The target is a thermonuclease family protein from Algoriphagus, or possibly one domain of it.

Target sequence: MKRTVLILFFFGLSFYSYSQERHGPYKISKFVDGDTFWIKGENGKAIKIRLTGVDTPEVEWKGLTSEEPFGKEASEFVKKFLKGKKVLLEYDIQRYDRFGRTLAYVYLEDSAFLNAHLLEVGLAQVATFPPNVKYVELFTEIQKKAREEGIGMWR

Starting nanobody, numbered sequentially rather than by an antibody scheme: QVQLQESGGGLVQAGGSLRLSCAASGYTSSISSMGWYRQAPGKEREFVAAIFAADYTYYADSVKGRFTISRDNAKNTVYLQMNSLKPEDTAVYYCAAYSIPRTVKRYWGQGTQVTVSS

This is the structural model for those sequences.
């Protein structure tokens, strides 16, 4: 019973602490597209969130992208997913992109993982940019399943 | 662990309807999506329909417009309403559940036979 149990207990606490750095909850203030939206942060400050590790199809973007299949669908999925909900943010190593957007892994209060769900339904692709690689293995596995089953953009 | 129990299979004439049910039990809070697959004799198991977060649904082309997937979260149960059945829909229908945010795990039911006579 003894000393071995105490050692396992300490390892459990370490893994728990590592996996639980989430900030919030925050209200959604504006939707932009499938991988970008605004929250009302601390003291009411508007913060633009970009989903880390995934990329949704473009929704007709100023003649630089043609109409992409599933861009509107990804946007509507995110609107439904977040409707009436608050979000928790988890950061990777790099907090901001070159446009000043906040890079985040996004969860609902019940732990539903928006970045992962977009991949599961085939409405996003894995988009990994070092040093932000925390979930690359998980996201790759989810995308592989969606591709193999021909879900969403993978038909 | 997640356990899945299918019901509602049977024999039906072409053009008829059946409703399949799949009740989930065990650690159901980890389930990210549920769906249906089918396997006809001598063929590979194929995707039929799934329901995801935000009640997002997806259907194989062969069943679009005829089959409807739905969910009752209070009962942890997923339904497949199958209308306008064809002999080609004859198969064992399997319920599947996926658990995602930490790891990708797939759980299968034991299957329920659907037979569509001409």

Every structure and outcome described here comes from prediction, and none from measurement at the bench.

The first round makes the edit Ala54Lys in the binder's CDR2, where alanine rests against the target's Lys80 and Phe81. The variant is predicted to bind far worse, and the starting design remains the current lead. No reliable placement emerges for the complex. A long, positive side chain is probably hard to accommodate here, especially beside a target lysine.

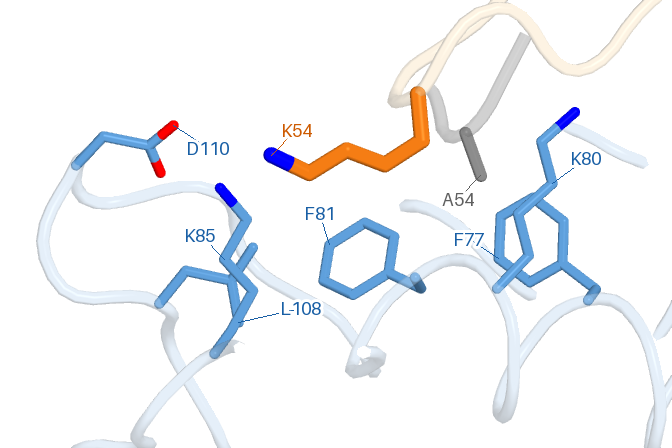
Ala54Lys near the target's Phe77, Lys80, Phe81 and Lys85, with the old side chain in gray, the new one in orange and target residues in blue. The close-ups each come from a single predicted structure, whose polar contacts are dashed; some don't hold up in repeat predictions, and the text doesn't count them.

The second round combines Phe52Trp/Ile100Met. Phe52, in CDR2, lies against the target's Glu120, Val121 and Ile151, while Ile100, in CDR3, meets its Glu120 and Ile142. Computed binding falls sharply, and both edits are dropped. The binding mode becomes uncertain. Both replacements are hydrophobic, which suggests that shape matters too, although either could be responsible.

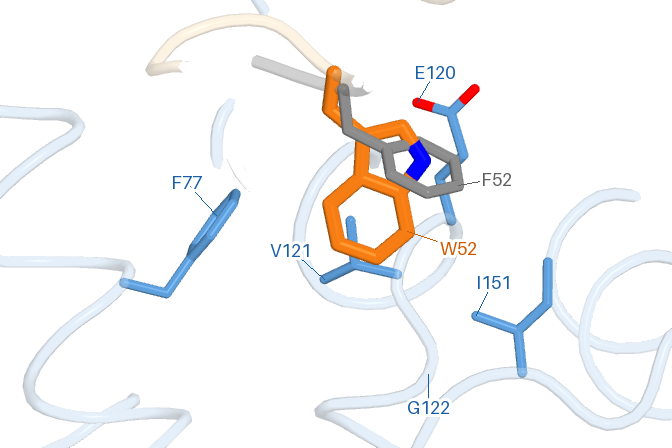
Phe52Trp laid onto the earlier design's pose, with the target's Glu120, Val121 and Ile151.

Round three tries Arg102Tyr in CDR3, where the arginine sits near a like charge, the target's Arg22. The variant ranks about level with the current lead and is not retained. Tyrosine only grazes the target's Arg22 and Leu138. Removing a possible repulsion achieves little, presumably because this position is at the edge of the interface.

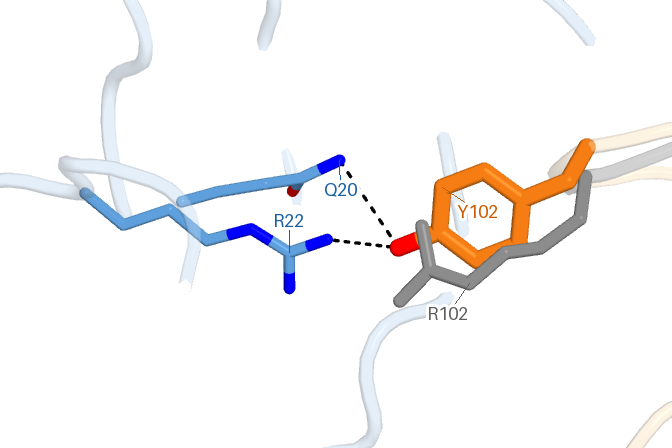
Arg102Tyr beside the target's Gln20 and Arg22.

Round four introduces Tyr98Leu, replacing a CDR3 tyrosine that leans on the target's Lys145 and hydrogen-bonds to its Glu149. This design outperforms the start in silico and becomes the current lead. Leucine settles against the target's Glu120, and the binder's Val104 gains contact with Lys145. The smaller side chain may let the loop sit more snugly, enough to outweigh the lost hydrogen bond.

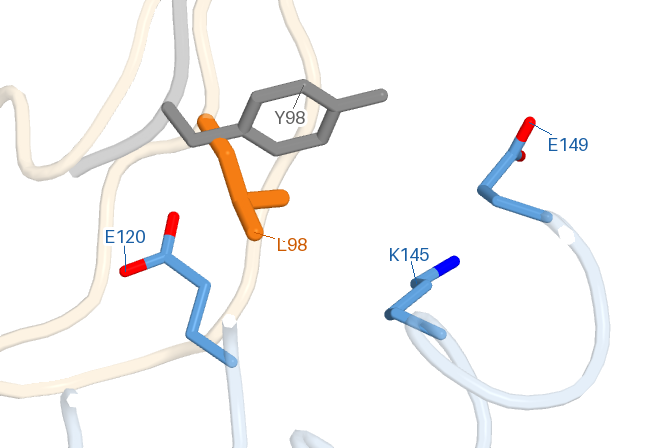
Tyr98Leu among the target's Glu120, Lys145 and Glu149.

In round five the edits are Ser33Met/Tyr56Arg. Ser33, in CDR1, hydrogen-bonds to the target's Glu120, and Tyr56, in CDR2, covers its Phe77, Val121 and Leu123. The pair ranks far worse and is discarded. The binder has no dependable predicted position. Methionine cannot replace the serine hydroxyl, and arginine brings charge to a hydrophobic patch, but their effects cannot be separated.

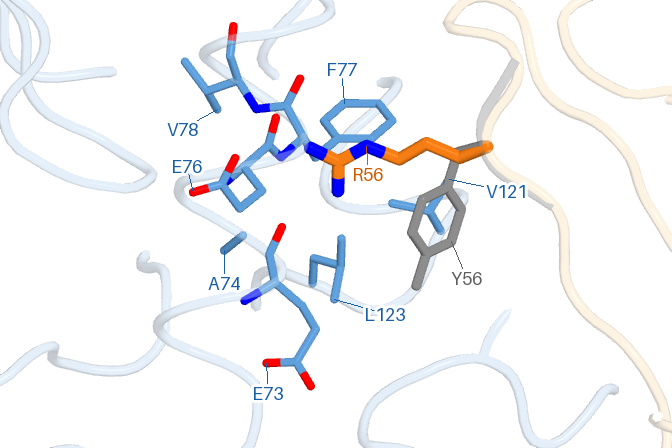
Tyr56Arg superimposed on the earlier design's pose, with the target's Phe77, Val121 and Leu123 among the residues drawn.

Round six alters that tyrosine alone, with Tyr56Ile, exchanging the ring over the target's Phe77, Val121 and Leu123 for a branched chain. Predicted binding is much weaker, so tyrosine stays. Isoleucine reaches only Phe77, and the binder's Ala54 loses contact with the target's Phe81. Hydrophobicity alone seems insufficient, since the patch apparently calls for a side chain broad enough to span it.

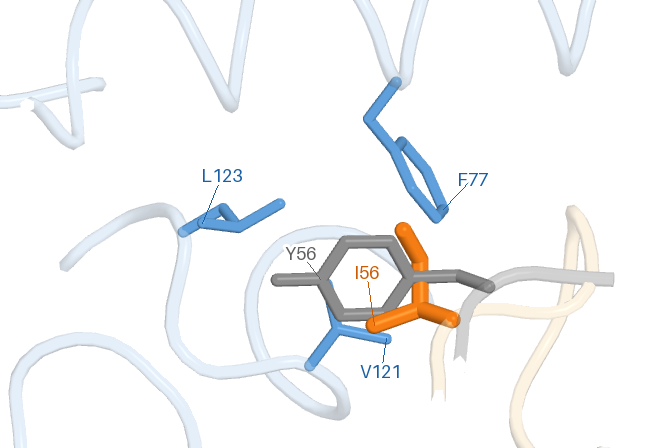
Tyr56Ile facing the target's Phe77, Val121 and Leu123.

Round seven tests Phe52Ser, at the CDR2 ring that touches the target's Glu120, Val121 and Ile151. The variant underperforms the current lead by a wide margin in silico and is set aside. Its docking cannot be established with confidence. A small polar residue would leave the valine and isoleucine uncovered, so the phenylalanine is likely an important anchor.

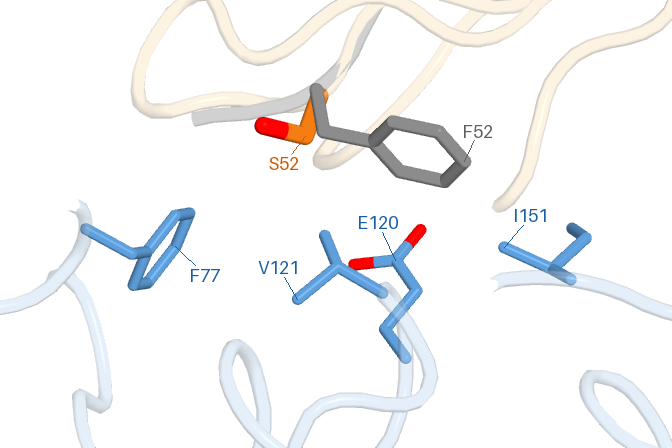
Phe52Ser placed in the earlier design's pose, near the target's Phe77, Glu120, Val121 and Ile151.

Round eight pairs two CDR2 edits, Ala53Ile/Tyr58Gly. Ala53 nestles against the target's Phe81 and His117. In the current lead, Tyr58 lies along the target's Ile151, Gly152 and Arg155, and hydrogen-bonds to Arg155 and the Gly150 backbone. Computed binding drops steeply, and neither edit is kept. No convincing complex results. Isoleucine may crowd a tight space, or glycine may loosen the backbone, and this variant cannot distinguish the two.

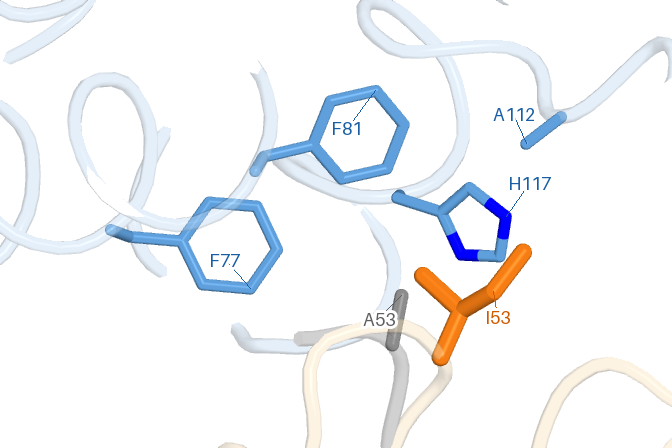
Ala53Ile overlaid on the earlier design's pose, with the target's Phe77, Phe81, Ala112 and His117.

Round nine makes Asp55Leu/Tyr58Pro, also in CDR2. Asp55 merely brushes the target's Lys80, while Tyr58 engages the target loop containing Gly150, Ile151, Gly152 and Arg155. This combination is predicted to bind much worse, leaving the current lead unchanged. The arrangement of the two proteins is again unresolved. Either edit might disturb the shape of CDR2, and the pairing does not establish that proline is at fault.

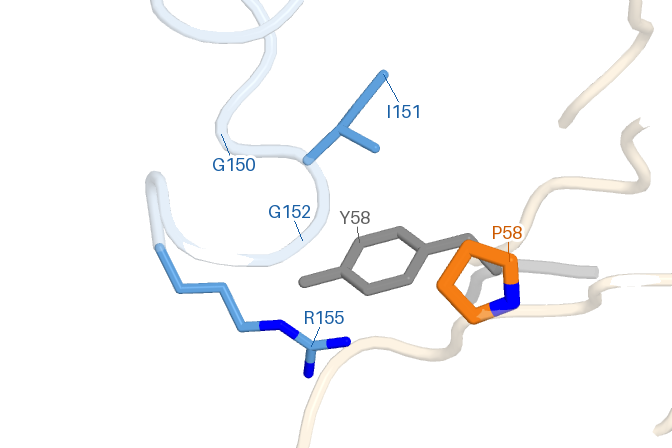
Tyr58Pro alongside the target's Gly150, Ile151, Gly152 and Arg155.

Round ten applies Tyr56Trp to the ring lying over the target's Phe77, Val121 and Leu123. Computed binding goes up, and the design, now carrying Tyr98Leu/Tyr56Trp, takes over as the current lead. Tryptophan preserves those contacts and extends to the target's Glu73 and Glu76. The binder's Tyr58 now touches Val121 and hydrogen-bonds to its backbone, while framework Tyr37 loses its packing against the target's Glu149. The order of tryptophan above tyrosine above isoleucine suggests that this patch rewards a broad aromatic surface.

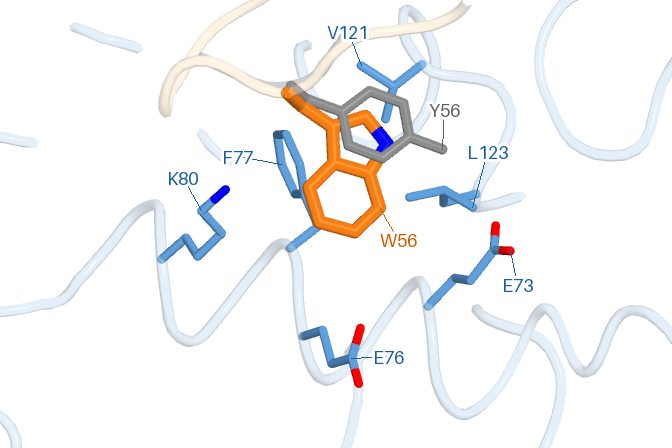
Tyr56Trp with the target's Glu73, Glu76, Phe77, Val121 and Leu123.

In round eleven, Ser32His replaces a CDR1 serine that hydrogen-bonds to the target's Glu120. The variant ranks worse and is not carried forward. Histidine keeps the hydrogen bond and adds packing against the target's His117 and Glu120, and the binder's Tyr37 regains its packing with Glu149. These contacts do not explain the decline, though a ring may be awkward in a space suited to serine.

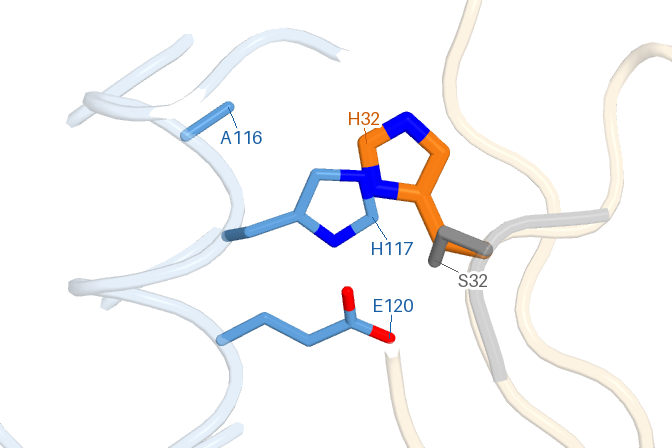
Ser32His next to the target's Ala116, His117 and Glu120.

Round twelve puts Ser32Ile at the same hydrogen-bonding position opposite the target's Glu120. Here computed binding goes down a long way, and serine is retained. The complex has no trustworthy predicted geometry. Isoleucine adds bulk and cannot donate a side-chain hydrogen bond, which may be why it fares worse than histidine.

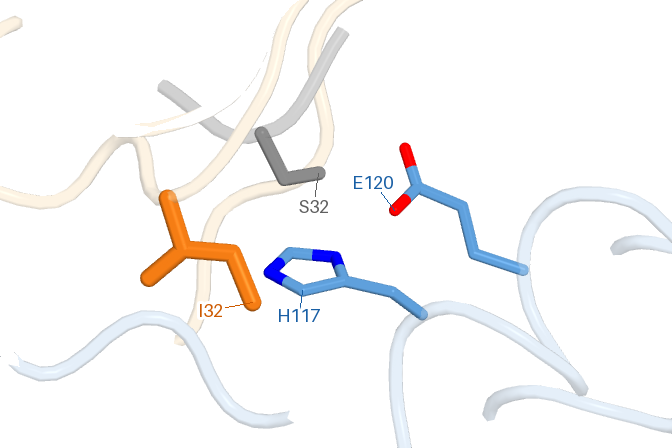
Ser32Ile opposite the target's His117 and Glu120.

Round thirteen tries Ala54Glu, at the alanine beside the target's Lys80 and Phe81. It ranks far below the current lead and is dropped. Glutamate nevertheless keeps both contacts and forms a salt bridge with the target's Lys85, while the binder's Tyr37 again rests on Glu149. The contacts alone give no reason for the loss. Since both lysine and glutamate do poorly here, the position probably favors a small, uncharged residue.

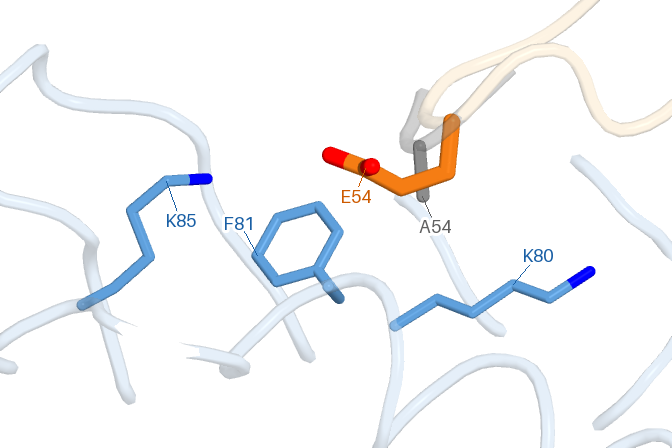
Ala54Glu with the target's Lys80, Phe81 and Lys85.

Round fourteen makes Tyr58Asn, where the tyrosine now touches the target's Val121, Ile151 and Gly152 and hydrogen-bonds to the Val121 backbone. The variant is predicted to bind far worse, and the current lead stands. Asparagine makes only glancing contact with the target's Gly150 and Ile151, and the binder's Tyr37 recovers its packing with Glu149. The lost tyrosine contacts need not be the cause, as asparagine itself may suit this largely nonpolar spot or the local backbone poorly.

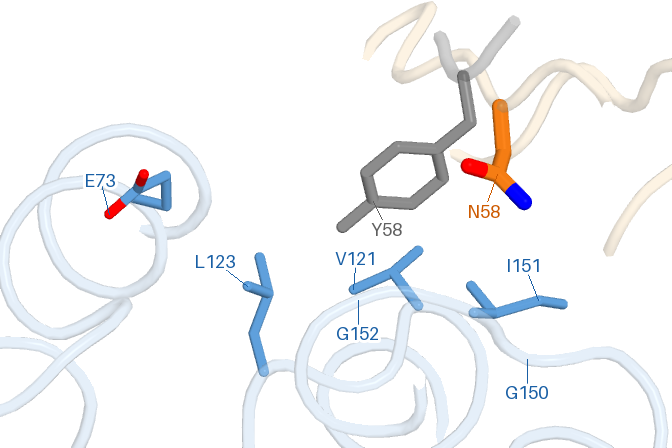
Tyr58Asn near the target's Val121, Gly150, Ile151 and Gly152.

Round fifteen introduces Ile100Arg, at the CDR3 residue set against the target's Glu120 and Ile142. The design underperforms heavily in silico and is discarded. No well-defined docking is found. Although a glutamate is nearby, the site is partly hydrophobic and probably suits a compact nonpolar side chain better than a long charged one.

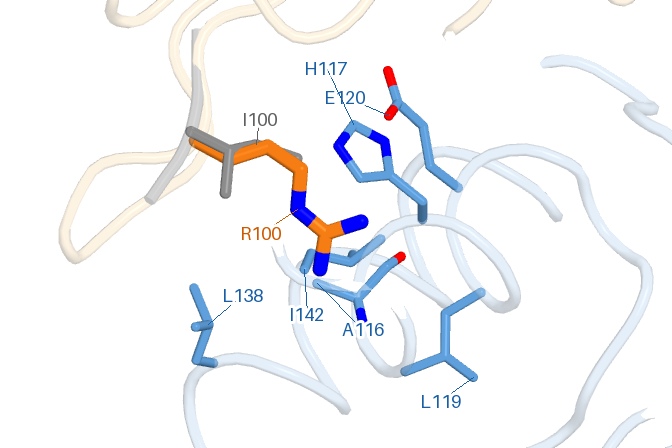
Ile100Arg laid onto the earlier design's pose, among the target's Ala116, His117, Glu120, Leu138 and Ile142.

Round sixteen joins Ala54Glu/Trp56Leu. Ala54 contacts the target's Lys80 and Phe81, and Trp56 spreads across its Glu73, Glu76, Phe77, Val121 and Leu123. Computed binding is much lower, so both edits are abandoned. The binder's placement is uncertain. Ala54Glu already does badly alone, so the cost of leucine is unknown, although the isoleucine result suggests that it would cover the patch poorly.

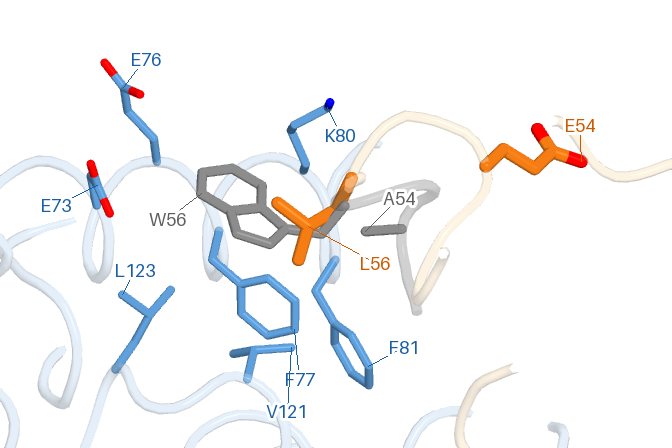
Ala54Glu/Trp56Leu overlaid on the earlier design's pose, with the target's Phe77, Lys80, Phe81, Val121 and Leu123.

Round seventeen changes neighboring CDR3 residues with Pro101Leu/Arg102Pro. In the current lead, each only skims the target's Leu138. The pair is predicted to bind better, and both edits enter the current lead. Leu101 reaches the target's Phe113, Pro102 stays in light contact with Leu138, and the binder's Ile100 gains contact with the target's Ala116. Added hydrophobic packing and a loop reshaped by the shifted proline are both plausible causes, and neither edit can be credited alone.

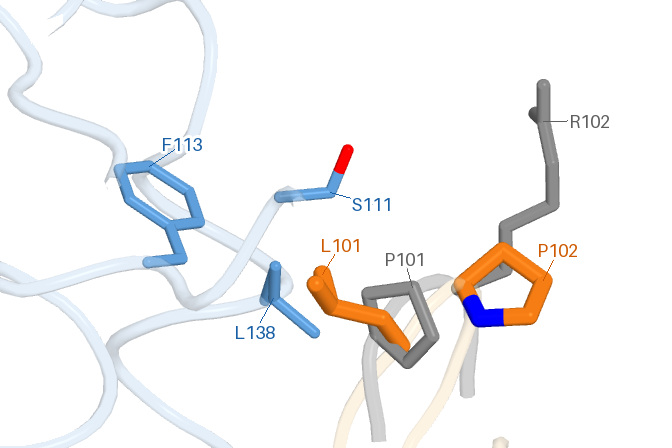
Pro101Leu/Arg102Pro near the target's Ser111, Phe113 and Leu138.

Round eighteen tests Tyr58Pro by itself, removing the ring that contacts the target's Val121, Ile151 and Gly152 and hydrogen-bonds to the Val121 backbone. Computed binding is essentially unchanged, and the current lead is kept. Proline makes no persistent contact with the target, while the backbone of the binder's Asp55 gains a hydrogen bond to the target's Lys80. The tyrosine's contacts thus appear dispensable in this design, and lost contacts cannot by themselves explain the asparagine result. The large loss in round nine may reflect Asp55Leu or the different background.

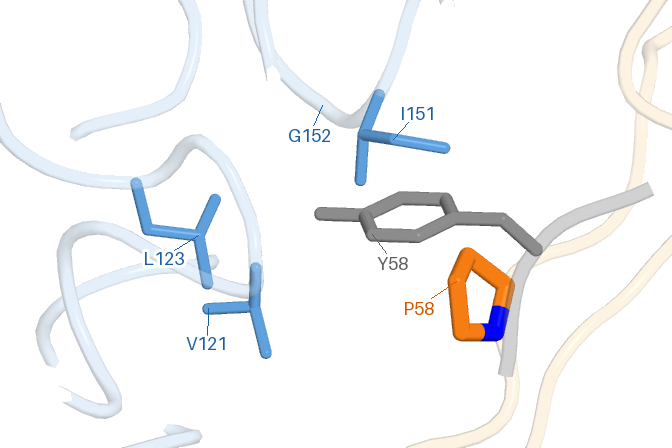
Tyr58Pro beside the target's Val121, Leu123, Ile151 and Gly152.

The best design overall is that of round seventeen, carrying Tyr56Trp/Tyr98Leu/Pro101Leu/Arg102Pro. It ranks far better than the start, and its interface is predicted with confidence.

Final sequence: QVQLQESGGGLVQAGGSLRLSCAASGYTSSISSMGWYRQAPGKEREFVAAIFAADWTYYADSVKGRFTISRDNAKNTVYLQMNSLKPEDTAVYYCAALSILPTVKRYWGQGTQVTVSS

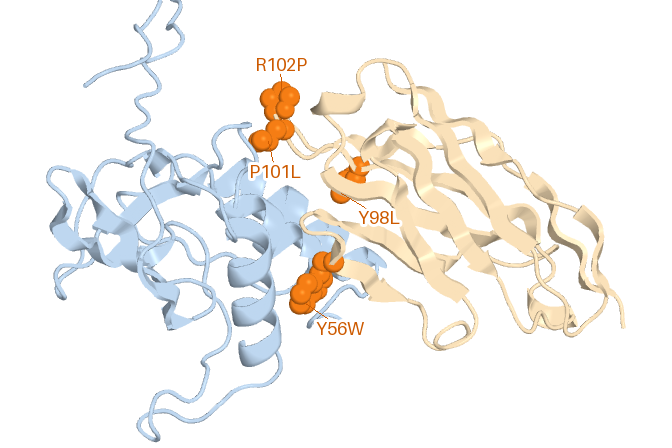
The whole final complex, with the target in pale blue, the binder in pale orange and the side chains that differ from the start as orange spheres.

Against this target, the predictions favor an interface carried by aromatic CDR2 residues with small neighbors. Binder position 56 does best with tryptophan, spanning the target's Phe77, Val121 and Leu123, and position 52 with phenylalanine, against Val121 and Ile151. Alanine is favored at position 54, beside the target's Lys80 and Phe81, and is the cautious choice at 53, which was changed only in a pair. In CDR1, serines at 32 and 33 hydrogen-bond to the target's Glu120, with the direct evidence coming from position 32.

In CDR3 the predictions favor nonpolar packing, with leucine at 98, isoleucine at 100 against the target's Ala116 and Ile142, and Leu101 with Pro102 as a pair that reaches its Phe113. The binder's Tyr37 and Arg106 make a hydrogen bond and a salt bridge, respectively, with the target's Glu149, though neither was varied. Position 58 accepts tyrosine or, in the best design, proline.

The computed results argue against long charged residues at binder positions 54 and 100, bulk at 32, loss of the aromatic rings at 52 and 56, and asparagine at 58. They favor a close fit to the target's hydrophobic patches over an extra salt bridge or the preservation of every hydrogen bond.